The target is a DUF551 domain-containing protein.

Target sequence: MTNREKFAEKILDIACNGNWMAANKATLEPITCQELPCKDCLFYVLGKGCDRNEMKKWANSEYVEPPVDWSKVAVDTPILVRDSANLEWTKRYFAKYENGSVFTWSDGATSWSGEGCTTAWKLAKLPERSSNGEINRKQSGMD

Starting minibinder: SILGRPESEFDSLSADEVREINVALARAWVRGDDEAYRRALELIQAAVRNIDRIPLDFRPEALYHFANSFRHEGLTAQADEAERLRRRYAQ

Co-folded model of the target and the binder:
């Protein structure tokens, strides 16, 4: 998916509030121009100023989701896991991050409900959230 | 089933009964049972409202897990209150 598609709602919100769109060089995310120094803006070209061709380039570029820092994820966080990209996502509870691997409690348990057994997974992600902050409980088998 | 328990039955909740609510929430997440998940979350909210009916020495452990559940659902105010209560009962 492109950045235009990923951020469509936020881009629309910026425009409808009468603001100019910028993008943070560090995060690659859209923001109002008023909230970002020009030197930190992805669309600012030294010696030229704001360049709408850079905006078009960013909008049409592939969105790259930032990696999760699993060392900071709390125990018993609901997460999605699988062992290959061609498998459906499985819903589990996060147990630990060790030796570069994400572990969940086995058999859908939590730290409270199981026998303390954990299972390692090759691929993991945090569940998506709705606009009101609720986790997407129907997010399964997506990709 | 703990999910059928009305709030009026919270006269006294054992540690095992409180853990059972958490197990029900976890099971609902894993199975994608949205109605059971919402009900389990409602029971957690009721447990916090009735924290006085949960054994005193168990309250910090219970509130730790309750706060996590609220935070995962974006219920930031409820998560913060549960954490404040946890700190109070922990010392």

All structures here are computed, and every binding outcome is a prediction drawn from them, not a measurement.

The first variant changes V to S at position 23, in the binder's first helix, where valine only grazes the target's S113. For this binder, the mutation is predicted to be binding-neutral. Serine brushes the target's G108 and S113, so the position is probably too peripheral for the swap to matter. The starting design remains the parent.

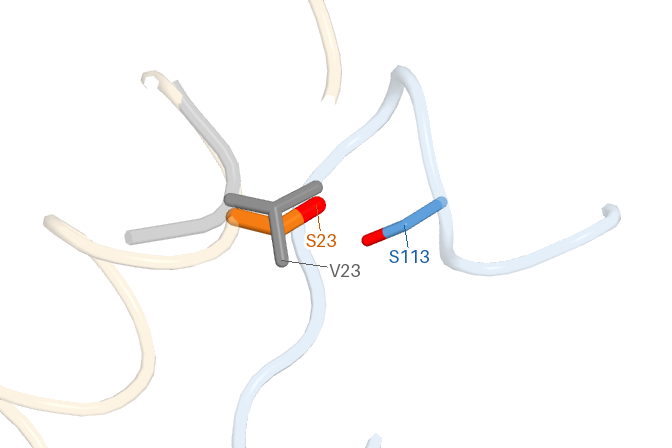
V to S at position 23 beside target S113, with the old side chain gray, the new one orange and target residues blue. Dashes in these pictures mark polar contacts in a single prediction; the text goes by what most predictions agree on, which may be fewer bonds.

Two mutations come together in helix 3: A to K at position 62 and H to W at position 65. The alanine lightly touches the target's W112, while the histidine packs against it and forms a hydrogen bond. When introduced into this binder, the pair severely impairs predicted binding and is dropped. No reliable bound arrangement emerges. Two larger side chains may crowd W112, though neither can be blamed individually.

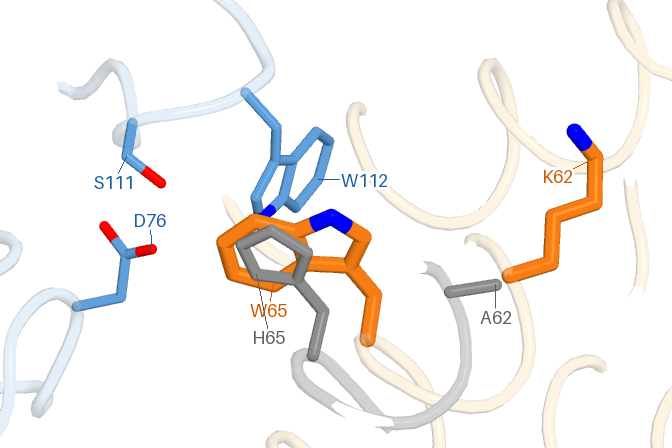
A to K at position 62 and H to W at position 65, with target D76, S111 and W112.

Next is V to H at position 18, where valine packs against target W112 from helix 1. With this mutation, the binder's modelled hold on the target loosens, and valine stays. The complex cannot be placed with confidence, but a larger, polar ring plausibly fits poorly where a compact hydrophobic group met the tryptophan.

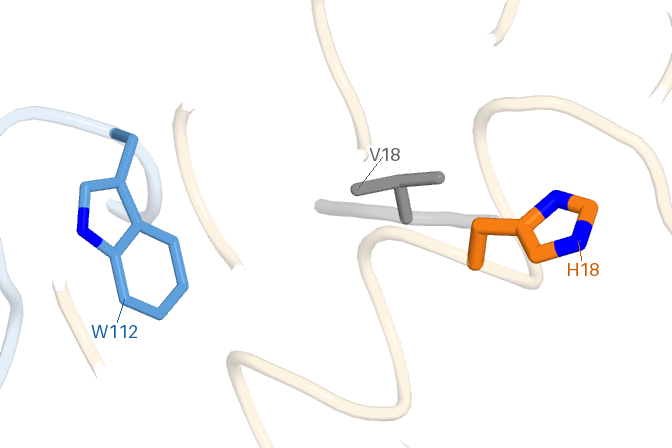
V to H at position 18, near target W112.

In helix 3, R71 makes only glancing contact with the target's R129. For R to K at position 71, the model expects binding to hold. Lysine keeps the charge and has no consistent target contact, suggesting that the arginine contributes little. The parent is unchanged.

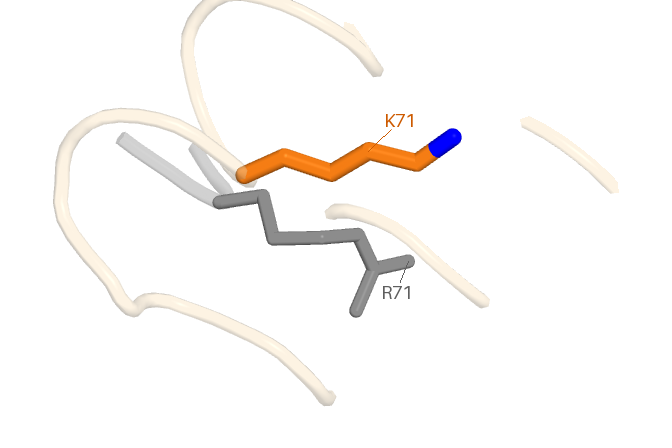
R to K at position 71, with no target residue near enough to draw.

E to D at position 61 shortens a helix 3 side chain that hydrogen-bonds to target W112 and lies against it. This variant will presumably bind on par with the parent, and it is not adopted. Aspartate hardly reaches W112, so the glutamate's contacts appear dispensable here.

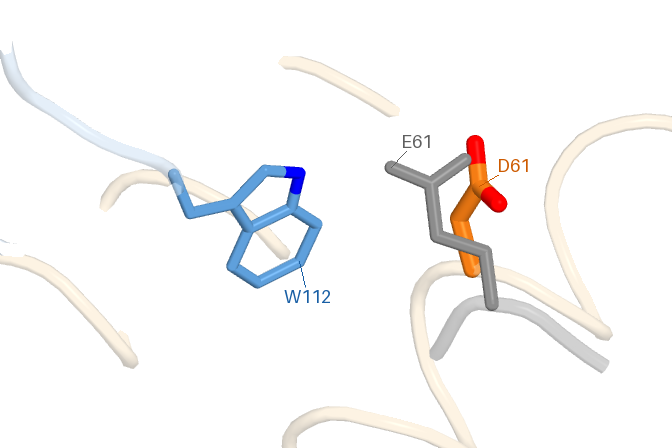
E to D at position 61, beside target W112.

N to V at position 22 alters another helix 1 residue resting on target W112. In silico, the variant's affinity matches the parent's, and asparagine stays. Valine also packs on the ring, which may explain the tolerance. Nearby, the binder's W29 trades a hydrogen bond to the target's R92 backbone for one with K91.

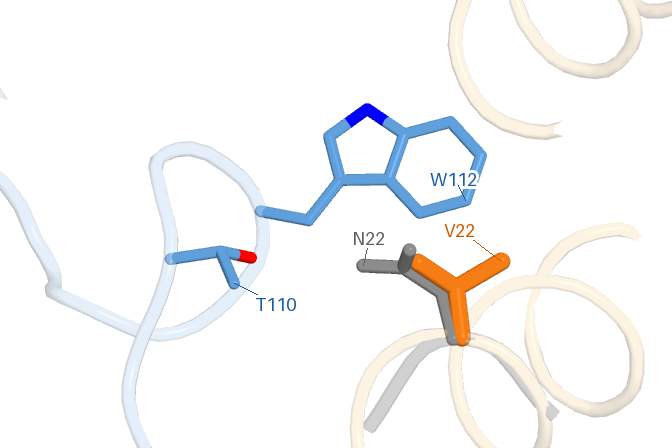
N to V at position 22, with target T110 and W112.

The next variant combines R to L at position 19 with A to L at position 62. The arginine lies against target W112, which the alanine just brushes. For this binder, the pair is predicted to hinder binding greatly and is discarded. No dependable complex is found. Both variants that enlarge A62 fare badly, hinting at limited room, but each carries a second mutation that could be responsible.

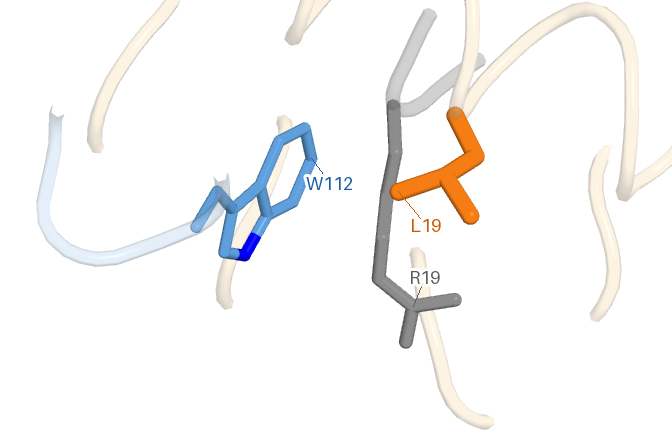
R to L at position 19 near target W112, with the variant overlaid on the parent's pose.

V to S at position 30 is paired with D to E at position 34. The valine sits against target G108, and the aspartate, in helix 2, forms a salt bridge with target R137. When introduced together, the mutations have no appreciable effect on predicted binding, and the parent stands. Serine skims the target's K91, R92 and G108, while glutamate keeps the bridge. Staying small at one site and acidic at the other seems sufficient.

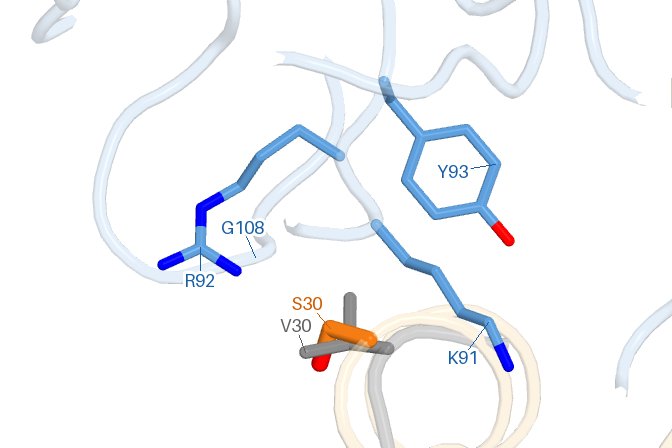
V to S at position 30, with target K91, R92, Y93 and G108.

R to K at position 19 and N to D at position 22 change two residues that both pack on target W112. With this pair, the modelled hold on the target tightens, and the variant becomes the parent. K19 hydrogen-bonds to the backbone of W112 and packs against W112 and S113, while D22 stays on W112 and adds a hydrogen bond to target T110. The binder's A26 and A62 also settle against target G108 and W112, respectively. A closer fit to this loop likely explains the gain, although the credit cannot be divided between the mutations.

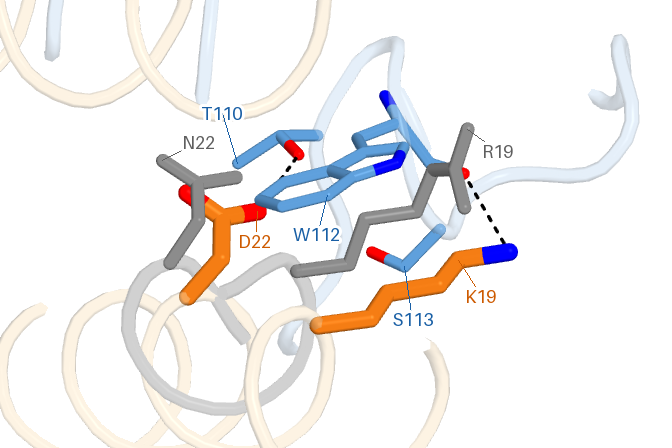
R to K at position 19 and N to D at position 22, with target T110, W112 and S113.

The binder's W29, in helix 1, packs among the target's P78, L80, K91, Y93, P127, I135 and R137 and hydrogen-bonds to the R92 backbone. For W to F at position 29, the model expects binding to hold, and tryptophan is retained. Phenylalanine loses L80 and P127 but keeps the other packing partners, and its backbone hydrogen-bonds to K91. A smaller nonpolar ring apparently fills enough of the site.

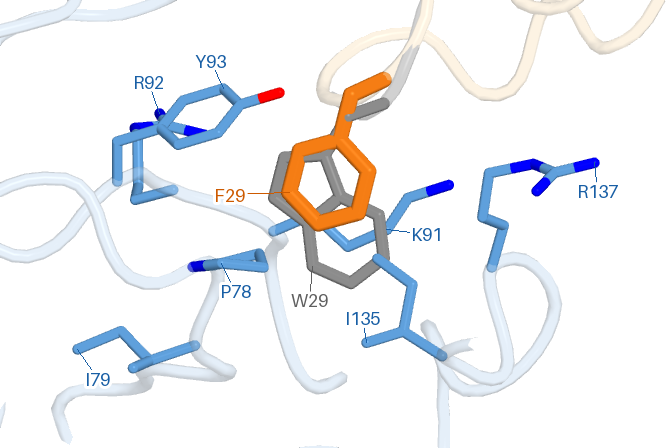
W to F at position 29, among target P78, K91, Y93, I135 and R137.

A to I at position 26 replaces a helix 1 alanine tucked against target Y93 and G108. The variant will presumably bind far more weakly than the parent, so alanine stays. Isoleucine contacts Y93 and T110, while the binder's D22 loses its bond to T110 and K19 leaves S113. The branched side chain probably wedges the helix away from the target loop.

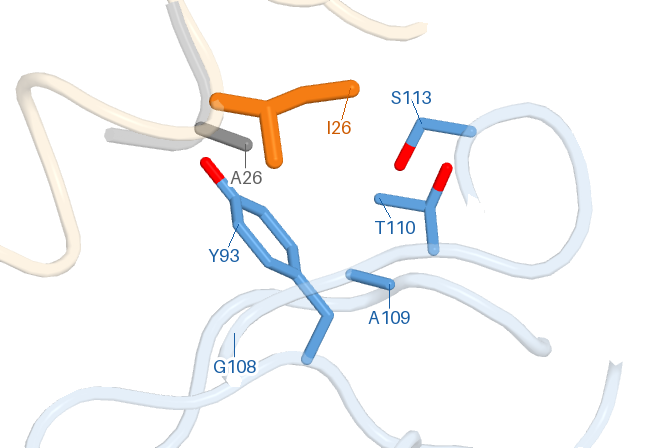
A to I at position 26, with target Y93, G108 and T110.

W to Y at position 29 revisits the tryptophan lodged between the target's strands and its I135 and R137. In silico, affinity declines relative to the parent, which is kept. Tyrosine makes the same contacts as phenylalanine did, so these alone do not explain the difference. Its hydroxyl may be costly to bury without a hydrogen-bonding partner.

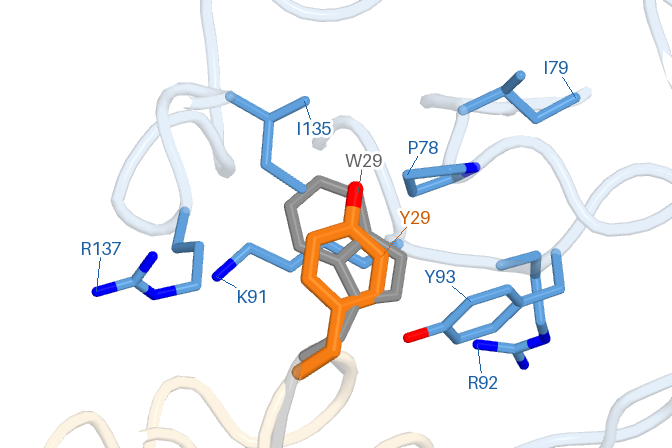
W to Y at position 29, among target P78, K91, Y93, I135 and R137.

F to L at position 58 changes a helix 3 residue that met target W112 in the starting design but has no stable target contact in the parent. For this binder, the mutation is predicted to help binding, and it is carried forward. Leucine makes no lasting target contact either, so the contacts leave the gain unexplained. An effect on the binder's own packing is possible.

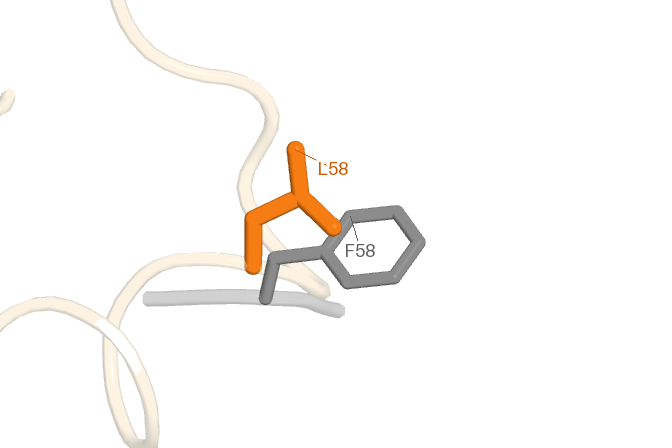
F to L at position 58, with no target residue within drawing range.

E to H at position 73 replaces a helix 3 glutamate that forms a salt bridge with target R137. When introduced into this binder, it leaves predicted binding essentially unchanged and is not kept. Histidine packs on the target's P78 and I135 and hydrogen-bonds to Y93. These gains may offset the loss of the bridge and of several helix 1 contacts, including the bond from binder D22 to target T110.

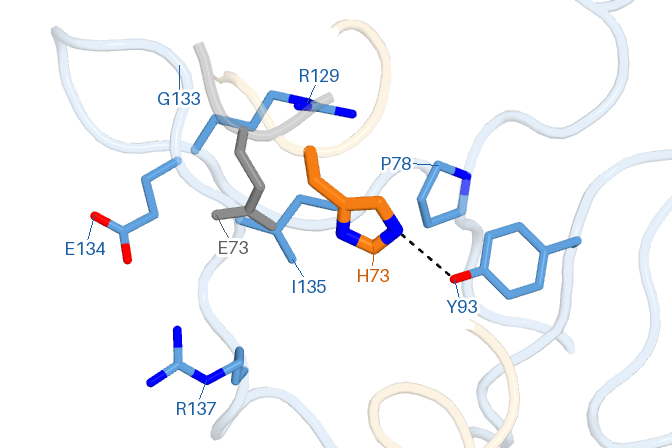
E to H at position 73, with target P78, Y93, I135 and R137.

Another variant joins H to N at position 72 with E to H at position 73. The binder's H72 packs on target T77 and P78, hydrogen-bonds to the D76 backbone and bonds through its own backbone to R129, while E73 pairs with target R137. With both mutations, the modelled hold is unchanged, and so is the parent. N72 keeps both hydrogen bonds and the P78 contact, and H73 bonds to Y93 instead of R137. The same helix 1 contacts disappear, so gains and losses may again balance.

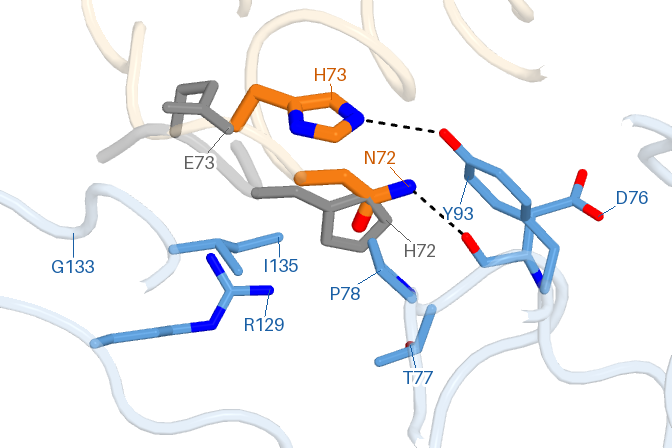
H to N at position 72 and E to H at position 73, with target D76, T77, P78, Y93 and R129.

H to N at position 72 is then tried alone, replacing the ring that rests on target T77 and P78. The model expects binding to rise, and this variant becomes the parent. Asparagine gives up T77 but retains P78 and both hydrogen bonds, while the binder's E73 gains packing on target I135. The smaller amide may let the helix seat better, a benefit that histidine at position 73 appears to cancel.

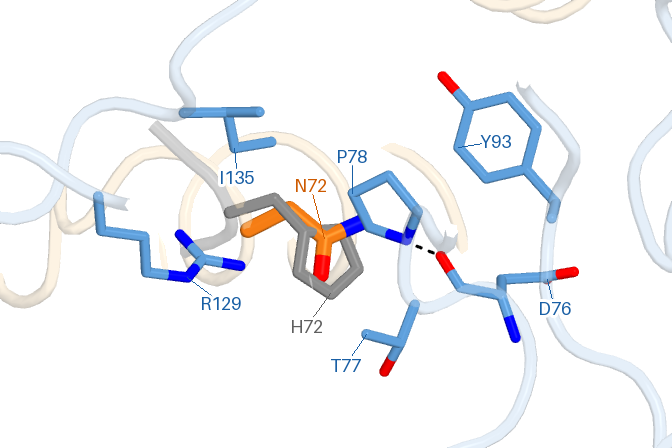
H to N at position 72, with target D76, T77, P78, R129 and I135.

V to L at position 30 lengthens a side chain that now only grazes the target's K91, R92, D107 and G108. This variant will presumably bind much more weakly than the parent and is set aside. Leucine packs on K91 and G108, but the binder's K19, D22 and A26 lose their respective contacts with S113, T110 and G108. The extra bulk probably shifts helix 1, improving local packing at the expense of the wider fit.

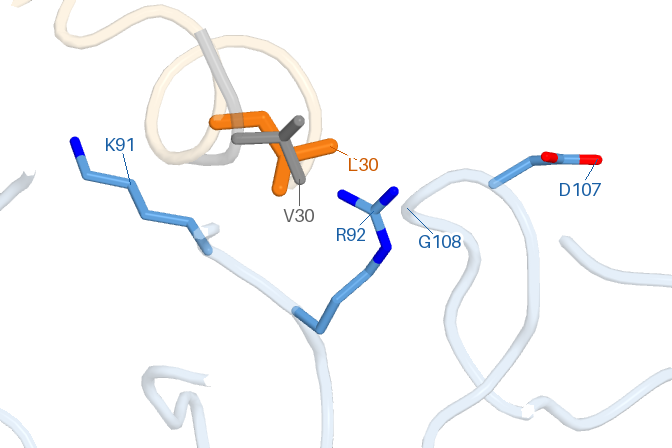
V to L at position 30, with target K91, R92, D107 and G108.

V to Q at position 30 comes with D to Q at position 34. The valine skims the same four target residues, and the aspartate now forms salt bridges with target R137 and K138. In silico, affinity falls steeply, and the parent is kept. Q30 still touches only lightly, while Q34 packs on K138 with neither bridge. Lost charge pairing, extra length at position 30, or both could be responsible.

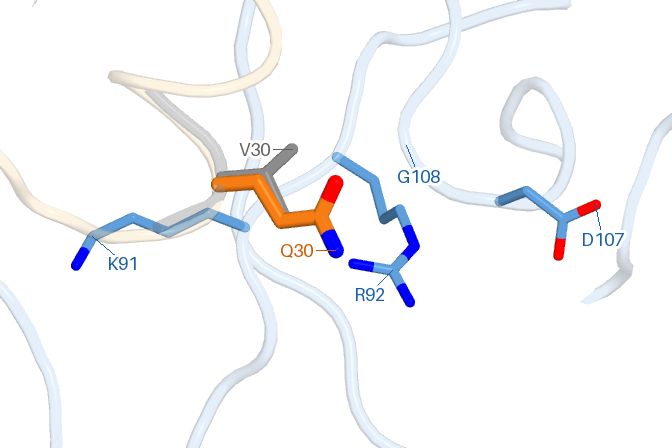
V to Q at position 30, with target K91, R92, D107 and G108.

A to Y at position 26 and W to Q at position 29 change the alanine against target Y93 and G108 and the extensively packed tryptophan. For this binder, the pair is predicted to hinder binding severely and is not adopted. No credible complex is obtained. Crowding at position 26 would agree with the isoleucine result, and glutamine likely cannot replace an aromatic ring, but the effects are not separated.

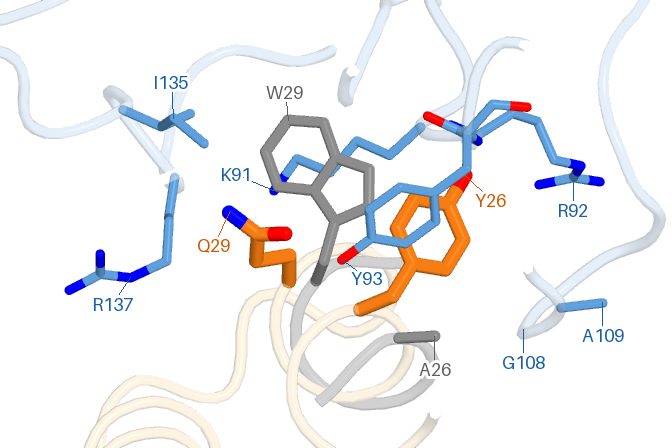
A to Y at position 26 and W to Q at position 29, overlaid on the parent's pose, with target K91, Y93, G108, I135 and R137.

The best design carries R to K at position 19, N to D at position 22, F to L at position 58 and H to N at position 72. It has a confidently modelled interface and is predicted to bind far better than the starting design.

Final sequence: SILGRPESEFDSLSADEVKEIDVALARAWVRGDDEAYRRALELIQAAVRNIDRIPLDLRPEALYHFANSFRNEGLTAQADEAERLRRRYAQ

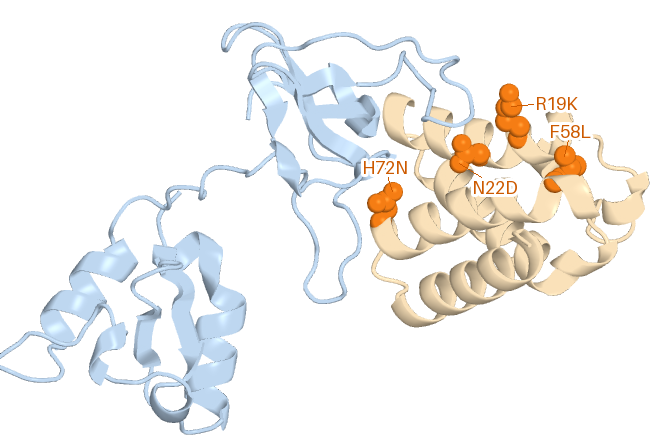
The final complex, with the target pale blue, the binder pale orange and the changed side chains as orange spheres.

The predictions favor a binder that grips two parts of this target. One is the surface formed by target P78, K91, Y93, I135 and R137, which takes tryptophan or phenylalanine at binder position 29 in preference to tyrosine. Around it, they favor asparagine at position 72, bonding to target D76 and R129, and probably an acid at position 34 facing target R137 and K138. The other is the target loop around W112, best met by K19 and D22 together, with H65 alongside and valine preferred to histidine at position 18. Leucine is favored at position 58 for unclear reasons, while positions 23, 61, 71 and 73 tolerate the substitutions tried. The main thing to avoid is extra bulk near that loop: the predictions favor alanine at position 26, nothing larger than valine at position 30 and, less certainly, alanine at position 62.